The target is a DUF6129 domain-containing protein from Pseudomonadota, or possibly one domain of it: MIAEDTLAKVVAQVDSVGLGEATITALRQAWPGVHFTYCSEDEVPARLKPVADGRDFGVYLVSGAEHCVAFTDHLEAATGLVLAARSEED

The starting binder is a nanobody (VHH): EVQLVESGGGLVQAGGSLRLFCAASGFTGSGYIDAWLRQAPGKRREWVALIQSDGDTLYADSVKDRFTISRDNAKNTVSLQMNSLKPEDTAIYFCARLDPKLQLLWGQGTQVTVSS

The predicted pose of the binder on its target:
Amino acid sequence: MIAEDTLAKVVAQVDSVGLGEATITALRQAWPGVHFTYCSEDEVPARLKPVADGRDFGVYLVSGAEHCVAFTDHLEAATGLVLAARSEED
Amino acid sequence: EVQLVESGGGLVQAGGSLRLFCAASGFTGSGYIDAWLRQAPGKRREWVALIQSDGDTLYADSVKDRFTISRDNAKNTVSLQMNSLKPEDTAIYFCARLDPKLQLLWGQGTQVTVSS
Repeated sequence: MIAEDTLAKVVAQVDSVGLGEATITALRQAWPGVHFTYCSEDEVPARLKPVADGRDFGVYLVSGAEHCVAFTDHLEAATGLVLAARSEED
Repeated sequence: EVQLVESGGGLVQAGGSLRLFCAASGFTGSGYIDAWLRQAPGKRREWVALIQSDGDTLYADSVKDRFTISRDNAKNTVSLQMNSLKPEDTAIYFCARLDPKLQLLWGQGTQVTVSS
């Protein structure tokens, strides 16, 4: 379960410092009960919609009870965030 | 310790088939998301197919009904059956694995070339 509050704070932090390994490390330290990873948005299944948008990235939810991980669109089920970077449009 | 290695790539004529394999070694659990992605020359790497921890599958529209992702937990392999191949399927194909703690691992890729 991830609070809307937490989601907003994560977006603000990534907007401020950019997306990358250092940012992911900081997010994990700030919210140790939440799992984080990042990738390119082209690497996320196209039919999924982000639950939140930053300036140049989208946020996707995953649920990961103990041994099982799957994408979800429900905050109450979510245990982690995938932060997906967007490229400038050509 | 943990590793993904792709194989099965090669040169094939349009309309042909290939089966790619992703061997996962050093992993001791289950419950992963596994995916295949591809990168064509001069383009960004893009998602192709995904199999969720419960076995549910998702496909990019461009490969739907032509490609099939499958997973063999006993052999710790993930496969991509590619049928009715087109020249636009030419790319380096990568497998990727996401664990429940969102550790993301990539293979080094295998080349698929489809000639017309």

Residues are numbered sequentially along each chain, not by an antibody scheme. The site spans the target's His35–Cys39 strand, neighbouring strand residues such as Val62 and Leu81, a helical turn and loop at Asp42–Leu48, and the Gly64–Phe71 loop. The nanobody's CDR3 lies over the strands, CDR1 and CDR2 meet the Gly64–Phe71 loop, and framework residues cover the acidic Asp42 and Glu43.

All structures and binding effects described here are computed, and none has been measured. Each mutant is made from and compared with the baseline, the best design up to that point.

## Mutant 1

Gly29→Ser + Lys101→Glu is predicted to bind more tightly. In CDR1, Ser29 grazes target His67, whereas glycine had no steady contact. In CDR3, Glu101 lies against target His35, as lysine did. An acid may suit that histidine better, but the two mutations cannot be credited separately. Both enter the baseline.

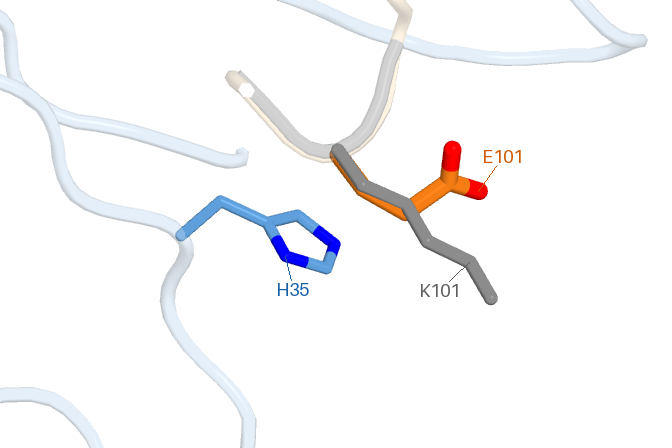
Lys101→Glu beside target His35, with the old side chain in gray, the new one in orange and target residues in blue. In every panel, a dashed line is a polar contact in that particular model; the description keeps to bonds found in a majority of the models.

## Mutant 2

Leu102→Thr + Leu104→Asn is predicted to be strongly deleterious, and no reliable binding pose emerges. In the baseline CDR3, Leu102 rests on target His35, Phe36, Thr37, Val62, Gly80 and Leu81, while Leu104 skims target Thr37–Cys39. Polar replacements probably cover this strand surface poorly.

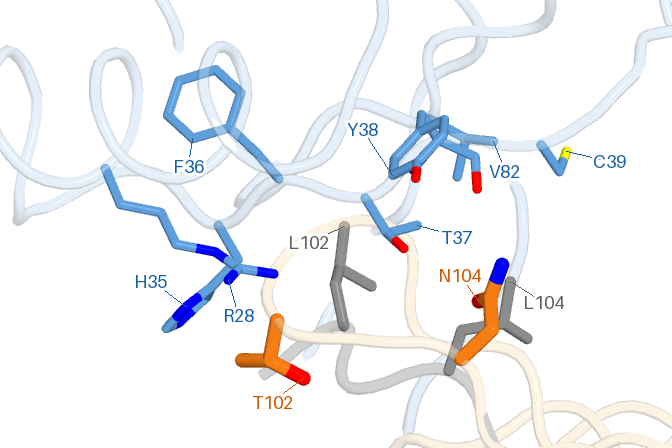
Leu102→Thr + Leu104→Asn, overlaid on the baseline pose, near target His35–Cys39 and Val82.

## Mutant 3

With Tyr32→Pro + Leu102→Ser, predicted affinity is much lower and the binder's placement is uncertain. Tyr32 only brushes target Val69, but proline could distort CDR1, and serine is too short and polar to replace leucine on the strands. Either could be responsible.

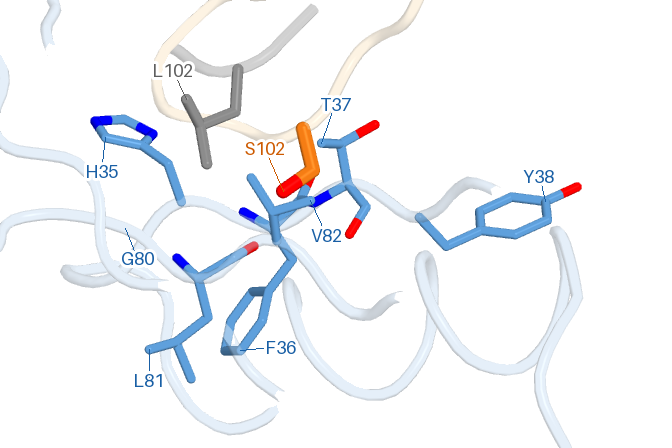
Leu102→Ser, overlaid on the baseline pose, near target His35–Tyr38 and Gly80–Val82.

## Mutant 4

Ser53→Ile is predicted to bind far more weakly, without a dependable pose. In CDR2, Ser53 sits against target Cys68 and Val69 and hydrogen-bonds to the Val69 backbone, partly through its own backbone. So close an approach probably leaves no room for a bulky, branched side chain.

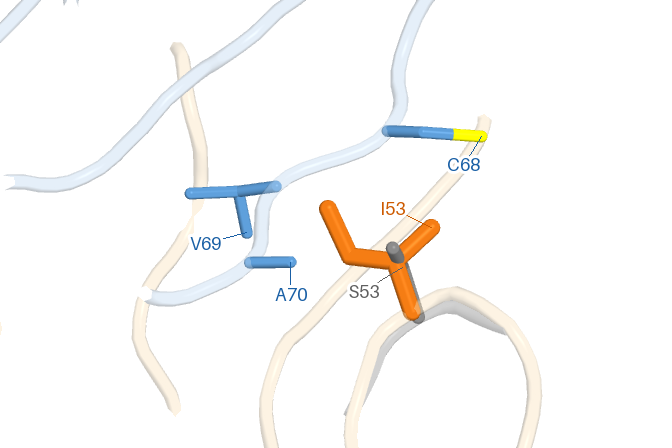
Ser53→Ile, overlaid on the baseline pose, beside target Cys68, Val69 and Ala70.

## Mutant 5

Tyr32→Gly is predicted to be deleterious. Glycine keeps the marginal contact with target Val69 and adds one with His67, but binder Leu102 loses target Leu81. The tyrosine may support the binder's loops more than it engages the target.

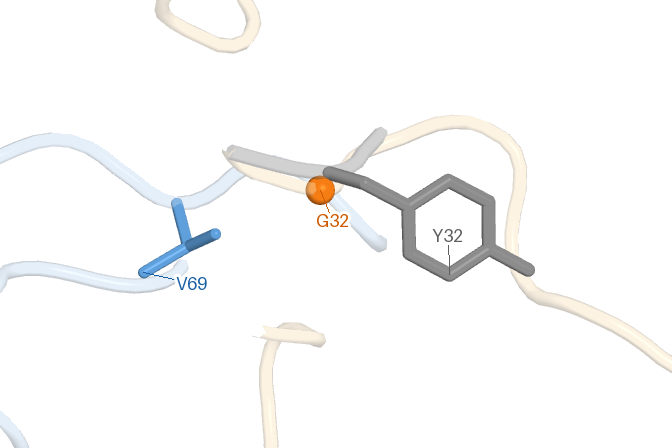
Tyr32→Gly beside target Val69.

## Mutant 6

Ile33→Val lowers predicted affinity. In CDR1, Ile33 spans target Val69, Ala70 and Phe71, whereas valine, one carbon shorter, reaches only Val69. Binder Leu102 also loses target Leu81. This hydrophobic patch appears to need the reach of isoleucine.

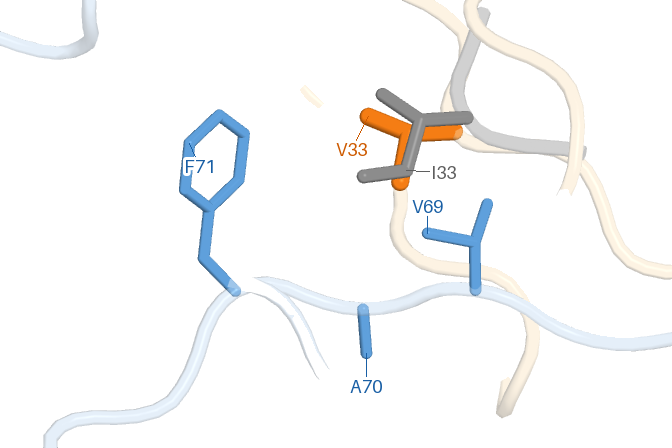
Ile33→Val against target Val69, Ala70 and Phe71.

## Mutant 7

Gln52→Phe + Leu102→Gln is predicted to bind much more weakly, and the complex cannot be modelled with confidence. In CDR2, Gln52 lies on target Ala70 and hydrogen-bonds to the Phe71 backbone, a bond the phenylalanine side chain cannot make. Gln102 meanwhile brings an amide to a site that held a hydrocarbon. Both may contribute.

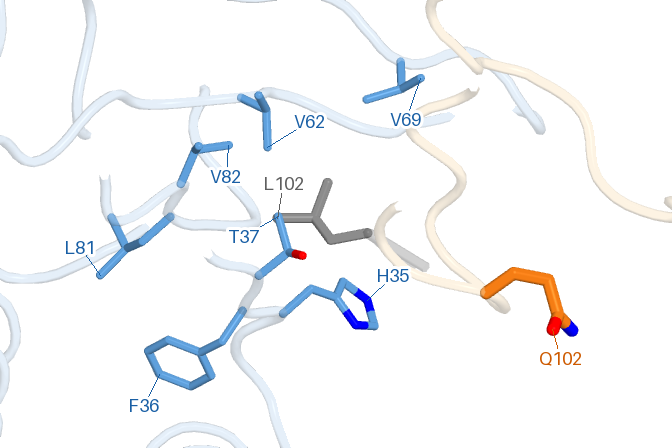
Leu102→Gln, overlaid on the baseline pose, near target His35–Thr37, Val62 and Leu81.

## Mutant 8

For Tyr32→Phe + Leu104→Asp, predicted affinity falls sharply and no convincing pose remains. Both original residues are peripheral, Tyr32 at target Val69 and Leu104 at target Thr37–Cys39, so lost contacts explain little. Partly burying an aspartate could be costly, though the missing tyrosine hydroxyl may also matter.

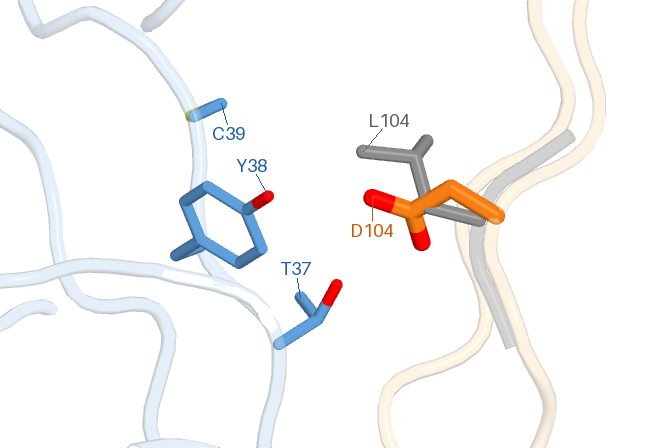
Leu104→Asp, overlaid on the baseline pose, beside target Thr37, Tyr38 and Cys39.

## Mutant 9

Ile33→Val + Leu98→Ala is predicted to be highly deleterious, leaving the pose unresolved. Val33 alone carries a smaller predicted penalty, which implicates Ala98. Although Leu98 in CDR3 only lightly contacts target Thr37, Val69 and Val82, shortening it may open a cavity.

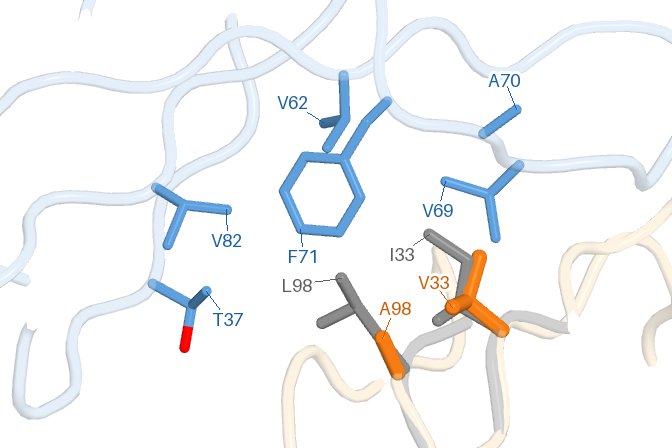
Ile33→Val + Leu98→Ala, overlaid on the baseline pose, near target Thr37, Val69–Phe71 and Val82.

## Mutant 10

Asp99→Trp is predicted to bind far more weakly. Either residue makes only glancing contact with target Val69, and binder Leu102 loses target Leu81. These small changes do not explain so large an effect; the aspartate may help to shape CDR3.

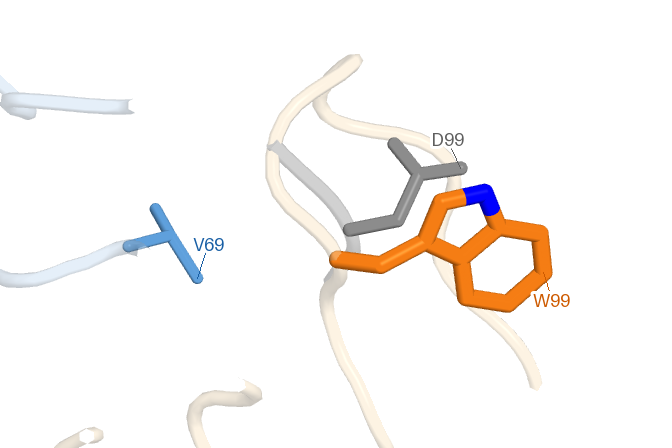
Asp99→Trp beside target Val69.

## Mutant 11

With Leu98→Trp, predicted affinity is much lower and no trustworthy pose is found. The indole probably overfills the space beside target Thr37, Val69 and Val82. Taken with the alanine in mutant 9, this suggests a position that needs a medium-sized side chain.

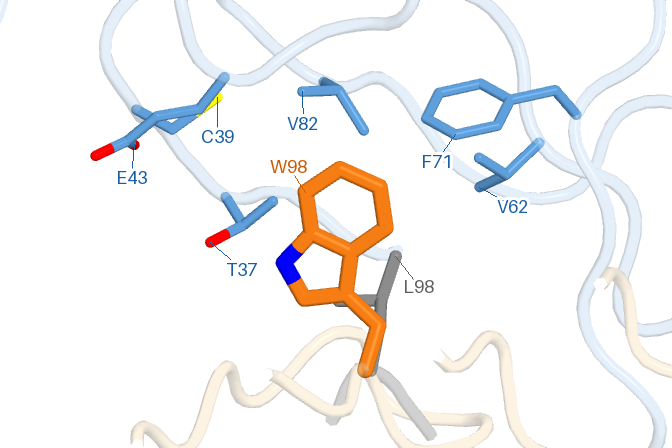
Leu98→Trp among target Thr37, Cys39, Glu43, Val62, Phe71 and Val82.

## Mutant 12

Asp99→Leu is predicted to be deleterious. Position 99 still just reaches target Val69, and binder Leu102 gains a backbone hydrogen bond to target Thr37. However, binder Gly31 loses its backbone bond to target His67, and binder Ser53 loses its packing and backbone-to-backbone bond with target Val69. Replacing the aspartate seems to disturb the neighbouring loops.

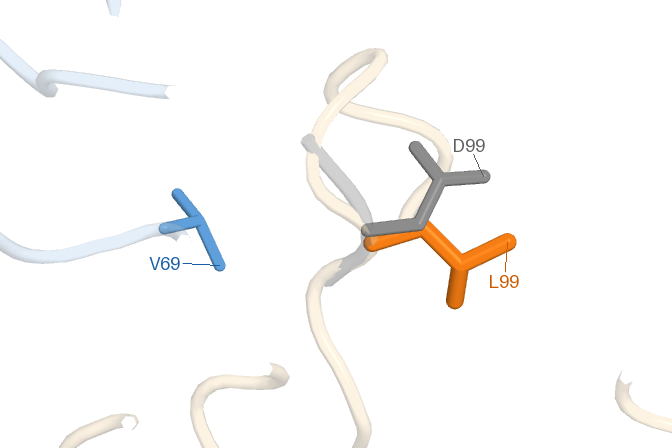
Asp99→Leu beside target Val69.

## Mutant 13

Asp99→Tyr + Leu102→Gln is predicted to bind much more weakly, with no settled binding mode. It removes the aspartate near target Val69, whose other replacements are already unfavorable, and puts a polar group in leucine's place on the target strands. Their shares of the loss are unknown.

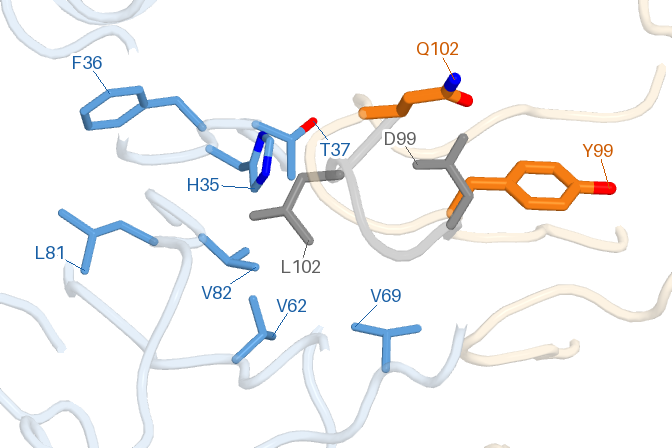
Asp99→Tyr + Leu102→Gln, overlaid on the baseline pose, near target His35–Thr37, Val62 and Val69.

## Mutant 14

Leu58→Met is predicted to bind far more tightly. In CDR2, leucine contacts target Pro45 and Arg47, and methionine keeps both while extending to Leu48. Its longer, flexible chain probably fits this loop better, outweighing the loss of a backbone bond between binder Gly31 and target Val69. Met58 joins the baseline.

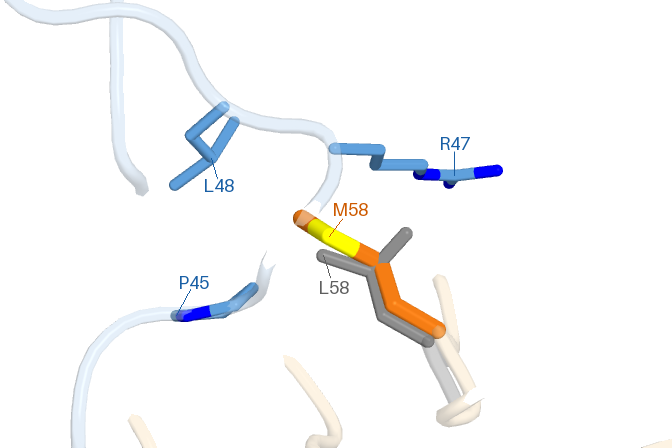
Leu58→Met against target Pro45, Arg47 and Leu48.

## Mutant 15

Ile33→Leu + Pro100→His is predicted to be strongly deleterious, and the pose becomes unreliable. Leucine branches differently from isoleucine and may fit target Val69–Phe71 less well. In CDR3, histidine replaces a compact proline lying on target Gly64 and Val69. Neither effect is isolated.

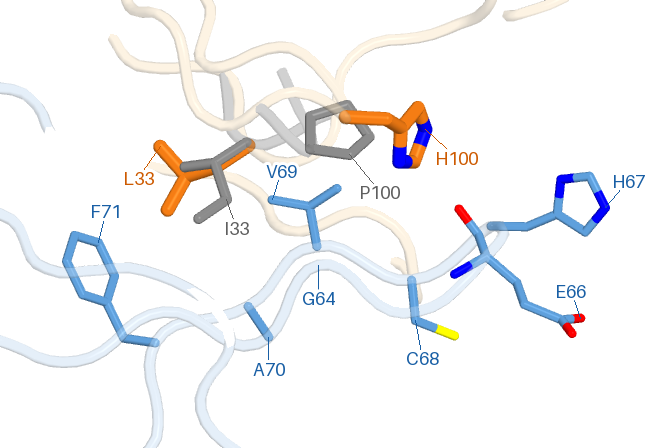
Ile33→Leu + Pro100→His, overlaid on the baseline pose, near target Gly64 and Glu66–Phe71.

## Mutant 16

Ser53→Lys + Met58→His gives much lower predicted affinity and no credible pose. Lysine, like isoleucine, probably crowds target Cys68 and Val69, while histidine lacks methionine's flexible, nonpolar reach toward target Leu48. Either might suffice.

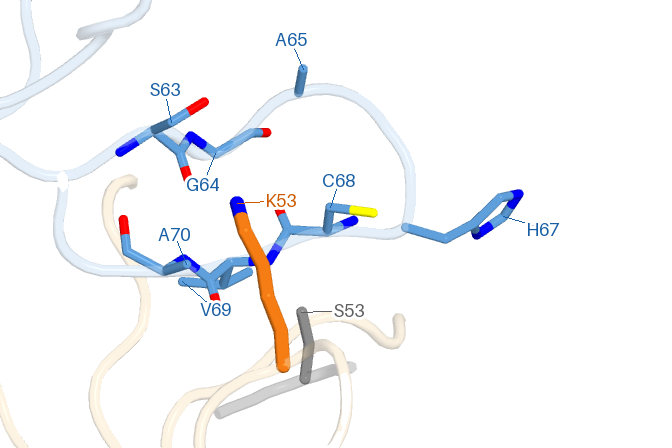
Ser53→Lys, overlaid on the baseline pose, near target Ser63–Ala65 and His67–Ala70.

## Mutant 17

Ser53→Gly + Pro100→Arg is predicted to be beneficial. Gly53 gives up serine's other contacts but keeps the backbone-to-backbone bond with target Val69, and Arg100 contacts target Gly64 but not Val69. Backbone hydrogen bonds return between binder Gly31 and target Val69, and between binder Leu102 and target Thr37. The pair may let the loops settle more closely, and both mutations are carried forward.

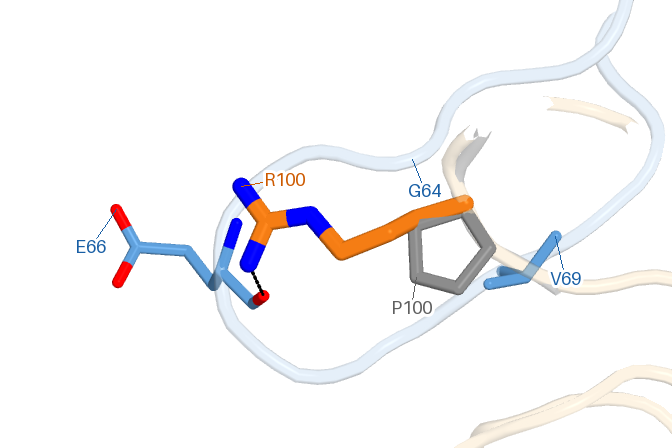
Pro100→Arg near target Gly64, Glu66 and Val69.

## Mutant 18

Asp99→Ser + Arg100→Met is predicted to bind more weakly. Ser99 grazes target Val69 as aspartate did, and Met100 adds target His67 to the Gly64 contact, but binder Leu102 loses its backbone bond to target Thr37. This fits a structural role for Asp99, although losing the arginine may contribute.

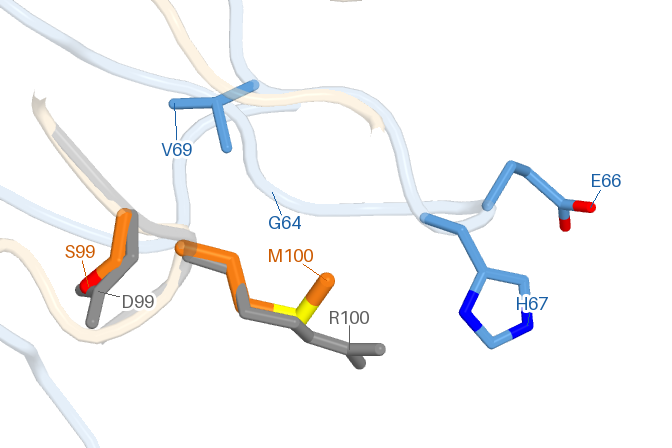
Asp99→Ser + Arg100→Met near target Gly64, Glu66, His67 and Val69.

## The final design and the site's preferences

Mutant 17 is the best design overall, combining Gly29→Ser + Ser53→Gly + Leu58→Met + Pro100→Arg + Lys101→Glu. It is predicted to bind far more tightly than the starting nanobody, with a confidently modelled interface.

Its sequence is: EVQLVESGGGLVQAGGSLRLFCAASGFTSSGYIDAWLRQAPGKRREWVALIQGDGDTMYADSVKDRFTISRDNAKNTVSLQMNSLKPEDTAIYFCARLDRELQLLWGQGTQVTVSS

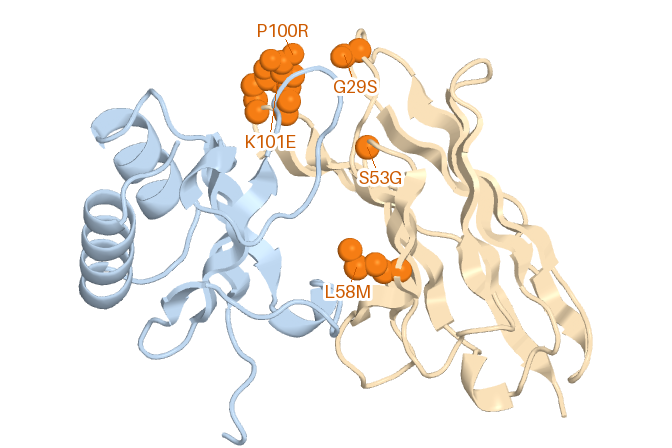
The final complex, with the target in pale blue, the binder in pale orange and side chains that differ from the start as orange spheres.

The predictions favor well-fitted hydrophobic side chains on the binder: Met58 on target Pro45 and Leu48, Ile33 on target Val69–Phe71, and Leu102 on the strands around target His35–Thr37. Every mutant with a polar residue at 102 or 104 fares badly, although each carries a second mutation.

Along the target's Gly64–Phe71 loop, they favor close backbone pairing through binder Gly31 and a small residue at 53, with Gln52 bonding to the target Phe71 backbone. Arg100 and Glu101 are compatible with the site, but neither is tested alone. In the framework, which is never mutated, Arg44 and Arg45 form salt bridges with target Asp42 and Glu43, and Trp47 covers target Glu43–Ala46. Binder Lys64 remains close to the like-charged target Arg47.

The predictions argue against bulk at binder position 53, a shorter side chain at 33, and a much larger or smaller one at 98. They also favor keeping Tyr32 and Asp99, which make little contact with the target but may hold the binding loops in shape.